A nanobody on a DUF1579 domain-containing protein

What stands out where this binder docks? A tryptophan on the target, set among strands that carry several more aromatic residues and, nearby, a glutamate. The target is a DUF1579 domain-containing protein from Planctomycetota, and the binder is a nanobody, a single antibody domain. Every structure and every binding effect described here is inferred by computation, not observed.

Target sequence: MDPDKPDRSEGAITASGNAVLYRWSHGGKEHNGKMEFAGQPAALRASWVDTFHAAEGLTLHGFLQHGVMHLFGTYPAGNGVEWGWQIEVDTRDRESFGLRMFNVVPAEGPVPAVALLATR

Starting binder sequence: EVQLVESGGGLVQTGDSLRLSCAASGSISGVGFLAWFRQAPGKQRELVARVIGDDDTSYADFAKVRFTISRDTAKQTVYLQMSSLRPEDTAVYYCAVAGPPRVYWGQGTQVTVSS

Predicted starting complex, target first:
Amino acid sequence: MDPDKPDRSEGAITASGNAVLYRWSHGGKEHNGKMEFAGQPAALRASWVDTFHAAEGLTLHGFLQHGVMHLFGTYPAGNGVEWGWQIEVDTRDRESFGLRMFNVVPAEGPVPAVALLATR
Amino acid sequence: EVQLVESGGGLVQTGDSLRLSCAASGSISGVGFLAWFRQAPGKQRELVARVIGDDDTSYADFAKVRFTISRDTAKQTVYLQMSSLRPEDTAVYYCAVAGPPRVYWGQGTQVTVSS
Repeated sequence: MDPDKPDRSEGAITASGNAVLYRWSHGGKEHNGKMEFAGQPAALRASWVDTFHAAEGLTLHGFLQHGVMHLFGTYPAGNGVEWGWQIEVDTRDRESFGLRMFNVVPAEGPVPAVALLATR
Repeated sequence: EVQLVESGGGLVQTGDSLRLSCAASGSISGVGFLAWFRQAPGKQRELVARVIGDDDTSYADFAKVRFTISRDTAKQTVYLQMSSLRPEDTAVYYCAVAGPPRVYWGQGTQVTVSS
């Protein structure tokens, strides 16, 4: 997935702003995801499920800055080692939101994994 | 669930070429961080090359000129073409599919480059 060339999709942000729902397709298969948010703008928590990446869920922590949520979590990579997973949710556009995800790989840092532009 | 099996390693001389293969069972089609890593004796496992999608590739500095990662989506296989091998390339090479909920690793294939 090229972050400069996001896929188009459909999505929603709840009326209270406490969840983001989205759909996406890849290789002819449909996937969907949901992020539920809690906490404060300076100390957000998110519960993320996605049928492709996080079917059993992942807890992320982060913050809201200038209309963009910045979220980070870790997942096991074997032998007691964890890799990072970074999500940015850009809500500044009223007709869409952007969703960018990155694998945070040792020594290389963040590498693009998902780029999605979801229309509301 | 994904299972990965590497092959193509062996003992070679400095300057030789090798092609490593990684066959996947289960779905790796489409999105995914597909990569080759290596681990030399006494060192941490390090990224060699990765591909996202079909053609978004990146390489560690030591690999940029000499190694090429590719994939065959129809065969669910990832390759690492290695040329101009050097003794410092001696390592166990691992294929990986990464992203939550976990990194899936193969068993590794040994590459030994004698001087």

Numbers run sequentially along each chain as shown, not in an antibody scheme. The tryptophan is the target's Trp83. In the starting model, the binder's Phe33, Phe37, Ala98, Val103 and Trp105 all pack against it. The binder's Pro100 sits among the target's Trp48, Leu58, Tyr75 and Trp85, while its first loop reaches His26 and Phe52. Each variant below is compared with the parent sequence, the best design so far.

1. What happens if the first binding loop gains a polar side chain through G30N? The binder's Gly30 makes a hydrogen bond to the target's His26 through its backbone. Predicted binding is essentially unchanged, and the parent sequence stays. Asn30 also bonds to His26, now through its side chain, and the neighboring Ser29 packs on Phe52. Perhaps one hydrogen bond simply stands in for the other.

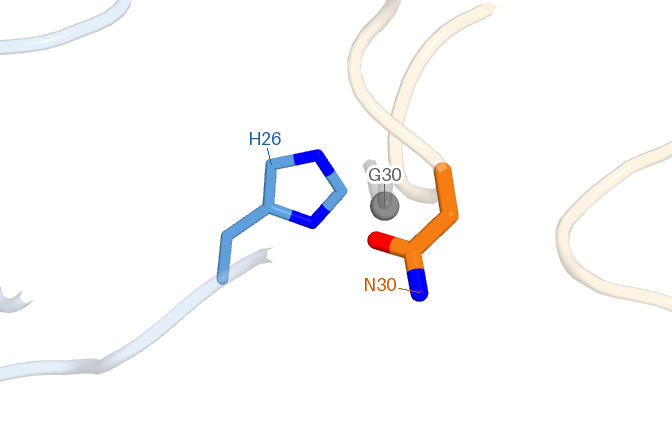
G30N in close-up beside the target's His26, with the old side chain gray, the new one orange and the target blue. Here and below, any dashes link polar atoms that lie close in one sampled model; the text follows the consensus of the predictions, so the two can differ.

2. Can the center of the interface take smaller or more polar side chains, as in F33I/P101S/V103T? Phe33 packs on the target's Trp83, Val105 and Val111; Pro101 only grazes His53, Tyr75 and Pro76; Val103 packs on Tyr75, Ala77 and Trp83 and pairs by backbone with Pro76. Computed binding goes down sharply, so the parent sequence stands. The model finds no dependable placement for this variant, leaving no new contacts to read. Losing the aromatic ring at 33 may contribute, but the three substitutions cannot be separated.

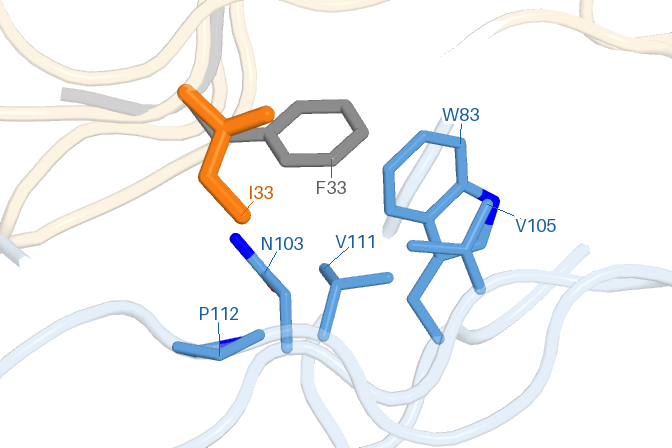
F33I, with the variant laid onto the earlier design's pose, near the target's Trp83, Asn103, Val105, Val111 and Pro112.

3. Does an amide suit the aromatic pocket? The variant is I52V/D56N/P100N. Ile52 packs on the target's Pro112, Asp56 grazes Met1, and Pro100 packs on Trp48, Leu58, Tyr75 and Trp85. Predicted binding is weaker, and nothing is carried forward. Val52 keeps Pro112, but Asn56 has no lasting contact. Asn100 turns to Phe52 and His53, hydrogen-bonding to the backbone of Phe52, and Ala98 loses Trp83. A polar side chain probably fits poorly among those rings, though the loss belongs to the trio.

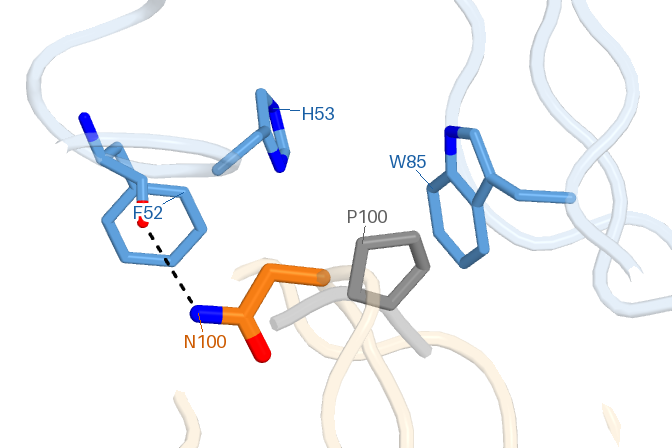
P100N, with the old binder laid onto the new pose, near the target's Phe52, His53 and Trp85.

4. Is there room for a bulky side chain at position 99, tested as S29D/G99L? Ser29 grazes the target's His26, and Gly99 makes a backbone hydrogen bond to Tyr75. There is a predicted loss, and the parent sequence is kept. Leu99 packs on Phe52 instead of holding Tyr75, and the backbone pairing of Val103 with Pro76 disappears. Asp29 still only brushes the target. Leucine's bulk may disturb the third loop, but S29D was changed alongside it.

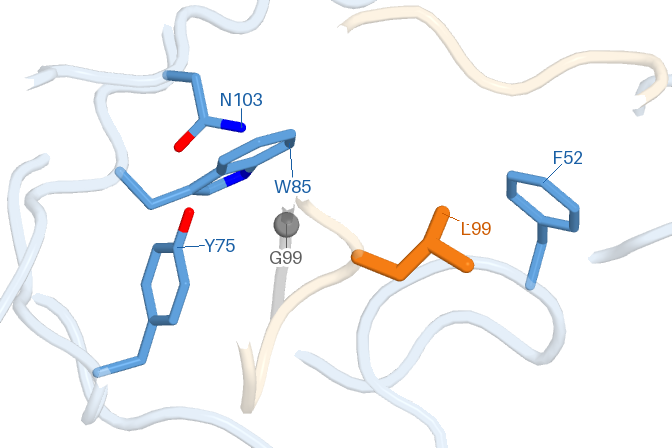
G99L near the target's Phe52, Tyr75, Trp85 and Asn103.

5. How much depends on position 29? S29M replaces a small polar residue that merely grazes the target's His26 with a longer, greasier one. Computed binding neither rises nor falls noticeably, and the parent sequence remains. Met29 makes no lasting contact, which fits a position at the edge of the interface.

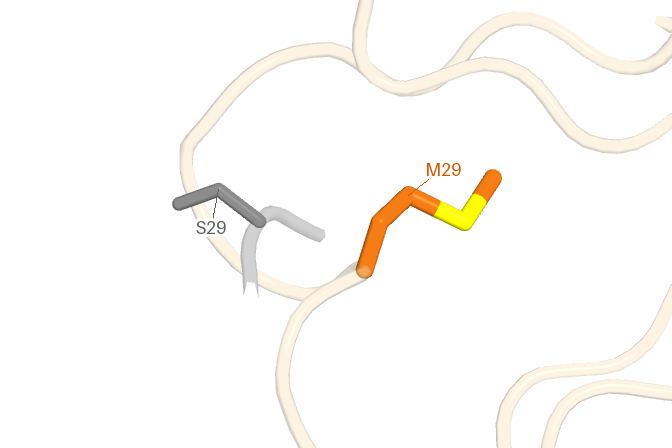
S29M in close-up, where no target residue is close enough to be drawn.

6. What if S29M is joined by a polar substitution at the core, giving S29M/A98N? Ser29 is as before; Ala98 packs on the target's Trp83 and makes a backbone hydrogen bond to Asn103. Here the predicted loss is large, and the variant is dropped. No trustworthy pose emerges. Because S29M alone changes little, A98N is the likelier cause; a larger, polar side chain may not fit against Trp83.

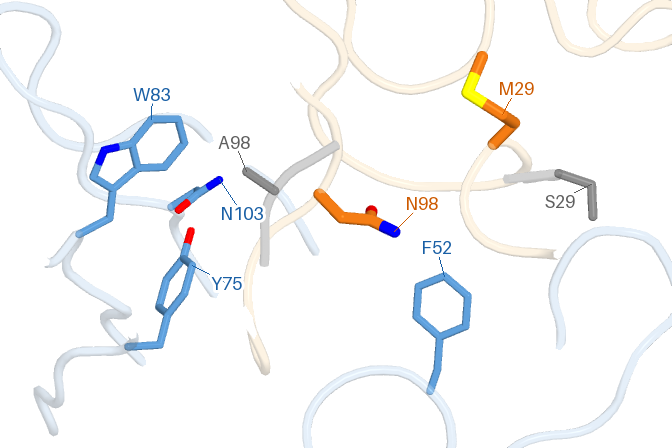
A98N and S29M near the target's Phe52, Tyr75, Trp83 and Asn103.

7. Could a charge be placed at that same core position? In D56Y/A98E/P101S, Asp56 starts out grazing the target's Met1, Ala98 packs on Trp83 and bonds to Asn103, and Pro101 grazes His53, Tyr75 and Pro76. Predicted binding is far weaker, leaving the parent sequence in place. Again the complex has no reliable modelled arrangement. A buried negative charge beside Trp83 is a plausible problem, but the combination does not isolate it.

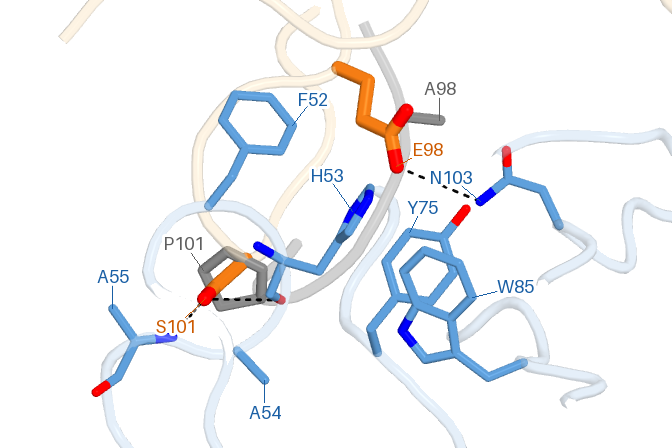
A98E and P101S near the target's Phe52, His53, Ala54, Ala55, Tyr75, Trp85 and Asn103.

8. What does a hydroxyl add to the central ring when the third loop also changes, as in F33Y/P101A? Phe33 packs on the target's Trp83, Val105 and Val111, while Pro101 only grazes its neighbors. Predicted binding is stronger, and both substitutions enter the parent sequence. Tyr33 keeps the packing and adds a hydrogen bond to Glu108. The pose shifts: Ala101 packs on Trp48, His53, Tyr75 and Trp85, with backbone hydrogen bonds to His53 and Asn103, and Arg50 reaches Glu108. Tyrosine's added polar group probably helps, though credit is shared with P101A.

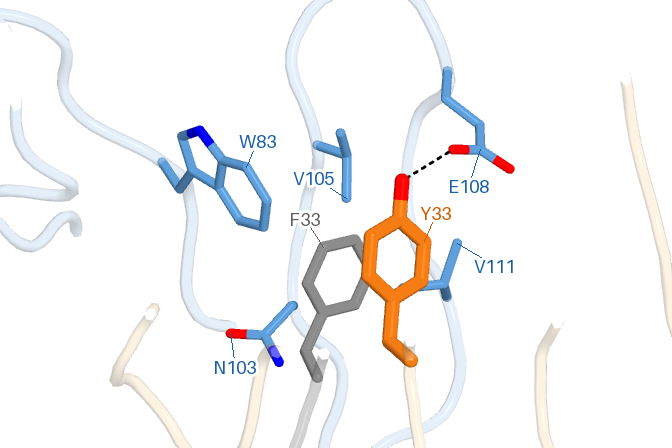
F33Y near the target's Trp83, Asn103, Val105, Glu108 and Val111.

9. Does asparagine at position 30 behave differently in this new pose? The variant is G30N/I52L/S58R. Gly30 grazes the target's Trp24 and His26, Ile52 packs on Val111, and Ser58 has no steady partner. Computed binding goes up, and all three substitutions are carried forward. Asn30 packs on Trp24 and hydrogen-bonds to His31 and to the backbone of His26 and Lys29. Leu52 covers Val111 and Pro112, Arg58 packs on Glu108, and Asp54 forms a salt bridge with Arg8. Opposite charges at Arg58 and Glu108 may help, but no single substitution earns the gain.

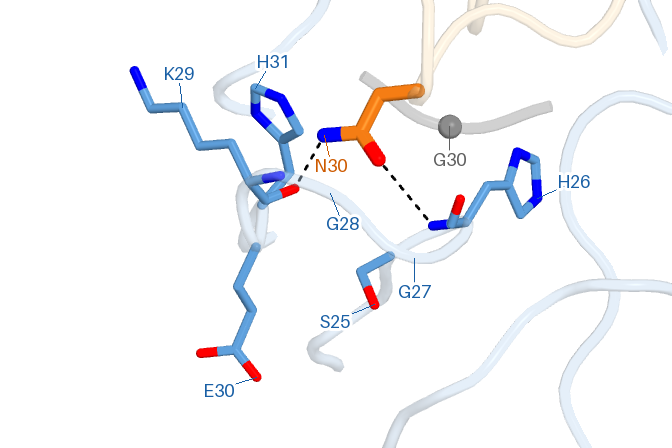
G30N, with the old binder laid onto the new pose, near the target's Ser25, His26, Gly27, Gly28, Lys29, Glu30 and His31.

10. What is the ring at position 33 worth on its own? Y33G removes the side chain that packs on the target's Trp83, Val105 and Val111. The predicted loss is large, and Tyr33 stays. The model no longer settles on a believable pose. As this is the only substitution, the effect belongs to it, and glycine's lack of any side chain to fill the space is the likely reason.

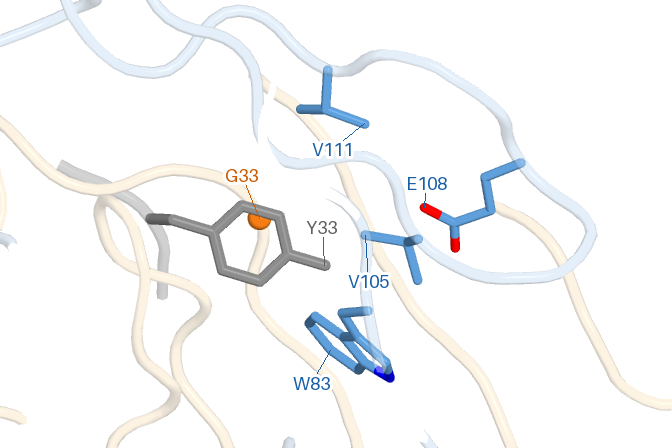
Y33G near the target's Trp83, Val105, Glu108 and Val111.

11. Can the outer polar contacts be rewritten with N30D/D54V/A101S? Asn30 holds the target's Trp24, His26, Lys29 and His31; Asp54 forms a salt bridge with Arg8; Ala101 packs among Trp48, His53, Tyr75 and Trp85. Computed binding drops steeply, and the parent sequence is retained. Asp30 keeps only His26, Val54 touches nothing steadily, and Ser101 merely grazes the target as the pose shifts. Arg50 also loses Glu108. Uncharged valine cannot replace the salt bridge, but the contacts do not say which substitution does most harm.

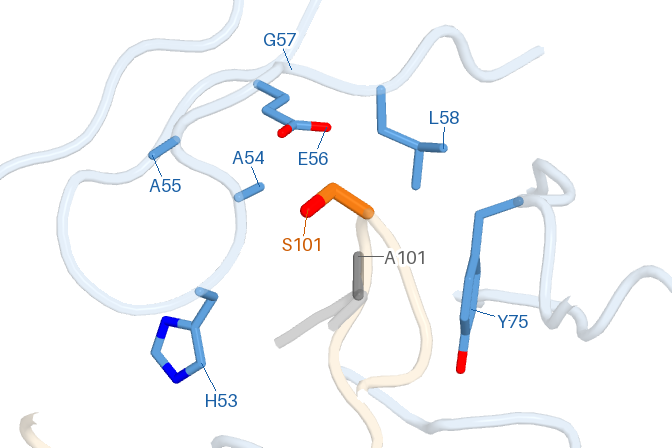
A101S near the target's His53, Ala54, Ala55, Glu56, Gly57, Leu58 and Tyr75.

12. Would a long positive side chain serve at position 30, with an acid at 99? N30R/G99D replaces Asn30, with its packing on the target's Trp24 and its hydrogen bonds around His26, and Gly99, whose backbone bonds to Asn103. Predicted binding is weaker, so neither substitution is kept. Asp99 retains the backbone bond, but Arg30 finds no steady partner, and Asp54 loses Arg8. Arginine's length and charge apparently do not replace asparagine's compact polarity, although G99D may share the blame.

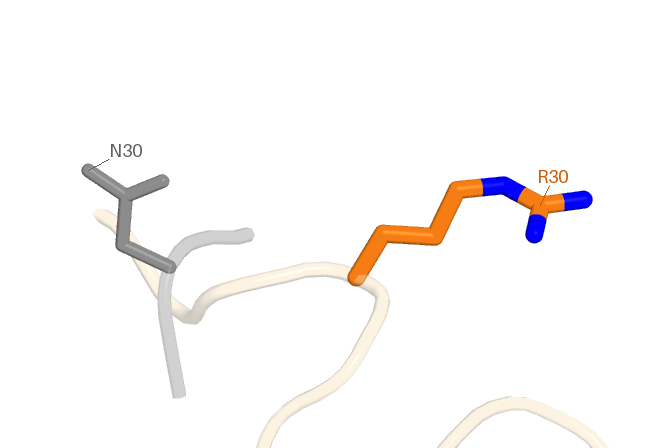
N30R, with the old binder laid onto the new pose, where no target residue is close enough to be drawn.

13. Do conservative substitutions pass unnoticed? D54E/A101S/V103I changes Asp54, paired with the target's Arg8; Ala101, packed around Tyr75 and Trp85; and Val103, packed on Tyr75, Ala77 and Trp83. There is a large predicted loss, and the parent sequence holds. Ile103 keeps its neighbors, and Ser101 still packs on Tyr75 and Trp85 while its side chain bonds to the backbone of His53. Glu54, however, loses Arg8, and Val31 loses Phe52. These contacts do not fully explain so large a drop.

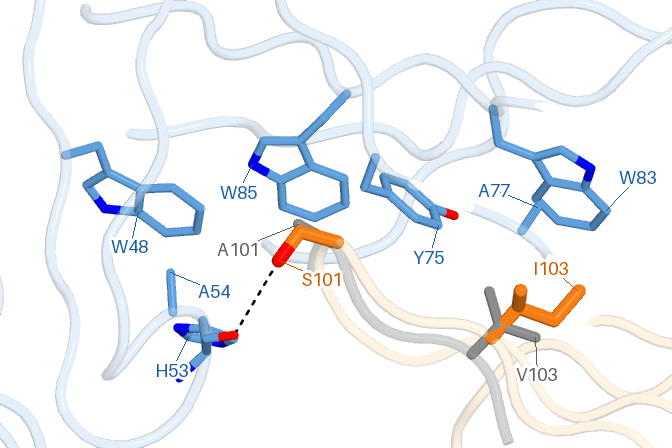
A101S and V103I near the target's Trp48, His53, Ala54, Tyr75, Ala77, Trp83 and Trp85.

14. Can an idle glycine in the first loop be put to work? G32R acts where Gly32 has no steady target contact. Predicted binding is stronger, and Arg32 joins the parent sequence. It packs on the target's His26, and Asn30 gains a hydrogen bond to the backbone of Gly28, even though Asp54 lets go of Arg8. Arginine's long side chain probably supplies reach that glycine lacks.

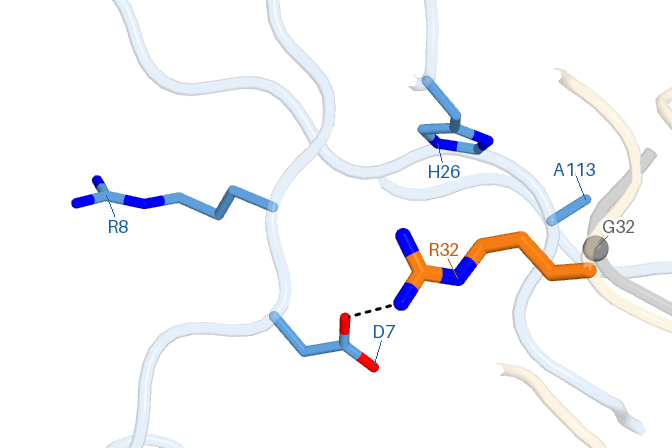
G32R near the target's Asp7, Arg8, His26 and Ala113.

15. Is the positive charge at position 50 replaceable by an aromatic ring? In R50Y/L52V, Arg50 starts with a salt bridge to the target's Glu108, and Leu52 packs on Val111 and Pro112. Computed binding falls a long way, and the parent sequence is unchanged. No convincing pose is found. Neutral tyrosine cannot form that salt bridge, a likely part of the loss, but L52V is not tested separately here.

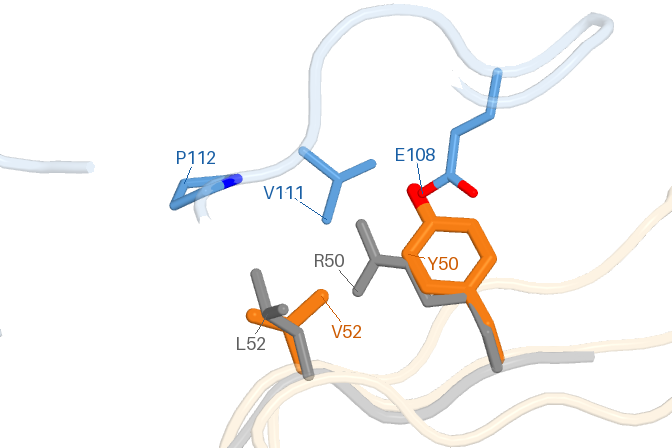
R50Y and L52V, with the variant laid onto the earlier design's pose, near the target's Glu108, Val111 and Pro112.

16. And could arginine move from position 102 to position 29, as S29R/R102Y? Ser29 grazes the target's His26, Gly27 and Gly28; Arg102 packs on Phe52 and His53 and hydrogen-bonds to their backbone. Predicted binding is much weaker, and neither substitution is adopted. Arg29 has no steady contact, Tyr102 only skims Tyr75 and Asn103, and Asn30 loses Trp24. Tyrosine probably cannot replace arginine's polar reach here, though the pair was changed together.

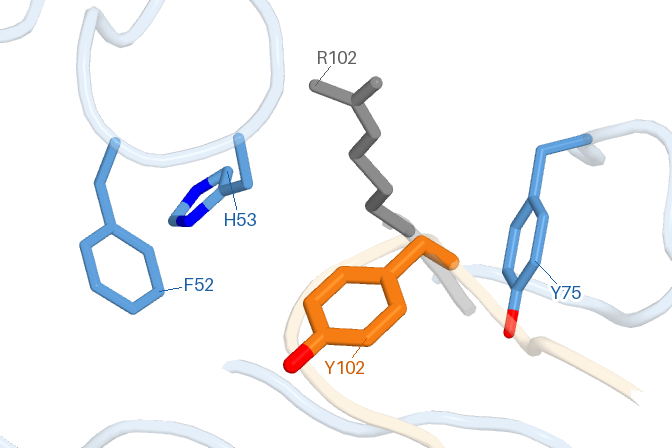
R102Y near the target's Phe52, His53 and Tyr75.

Which sequence comes out best? The one carrying G30N/G32R/F33Y/I52L/S58R/P101A, whose predicted binding is far stronger than the starting design's.

Final binder sequence: EVQLVESGGGLVQTGDSLRLSCAASGSISNVRYLAWFRQAPGKQRELVARVLGDDDTRYADFAKVRFTISRDTAKQTVYLQMSSLRPEDTAVYYCAVAGPARVYWGQGTQVTVSS

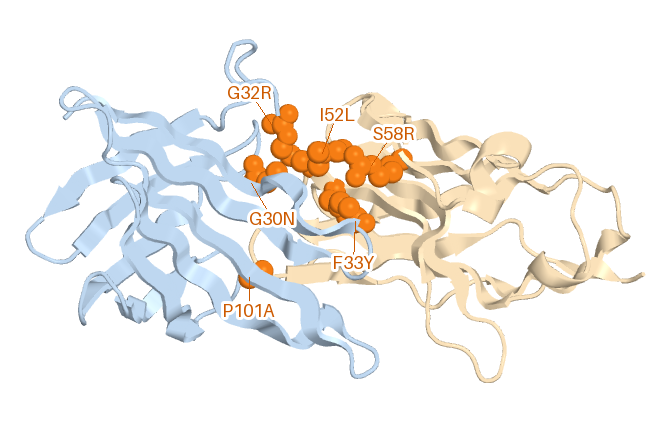
The whole final complex, target pale blue and binder pale orange, with side chains that differ from the start as orange spheres.

What does this target want from a binder? The predictions favor a large aromatic residue at position 33, ideally tyrosine, which can pack beside the target's Trp83 and bond to Glu108. Small residues suit the third loop near that tryptophan: alanine at 98, and probably glycine at 99 and alanine at 101. Proline at 100 appears to suit the aromatic pocket better than asparagine. Serine at 101 appears only in losing combinations, so its own cost is uncertain.

Around Glu108, the predictions favor positive charge, with arginine at 50 and 58, and a greasy leucine at 52 to cover Val111 and Pro112. Along the first loop, asparagine at 30 and arginine at 32 engage the stretch around His26; asparagine seems to depend on the surrounding pose, since it changes little in the original one. Arginine at 102 looks worth keeping for Phe52 and His53. Position 29 tolerates methionine, and the salt bridge from Asp54 seems dispensable, because binding is predicted to improve with G32R even as that contact is lost.

What should be avoided is removing the ring at 33 or placing larger polar or charged groups at 98. Caution also applies to changing 103, where threonine and isoleucine both appear in losing combinations, though neither was tried alone.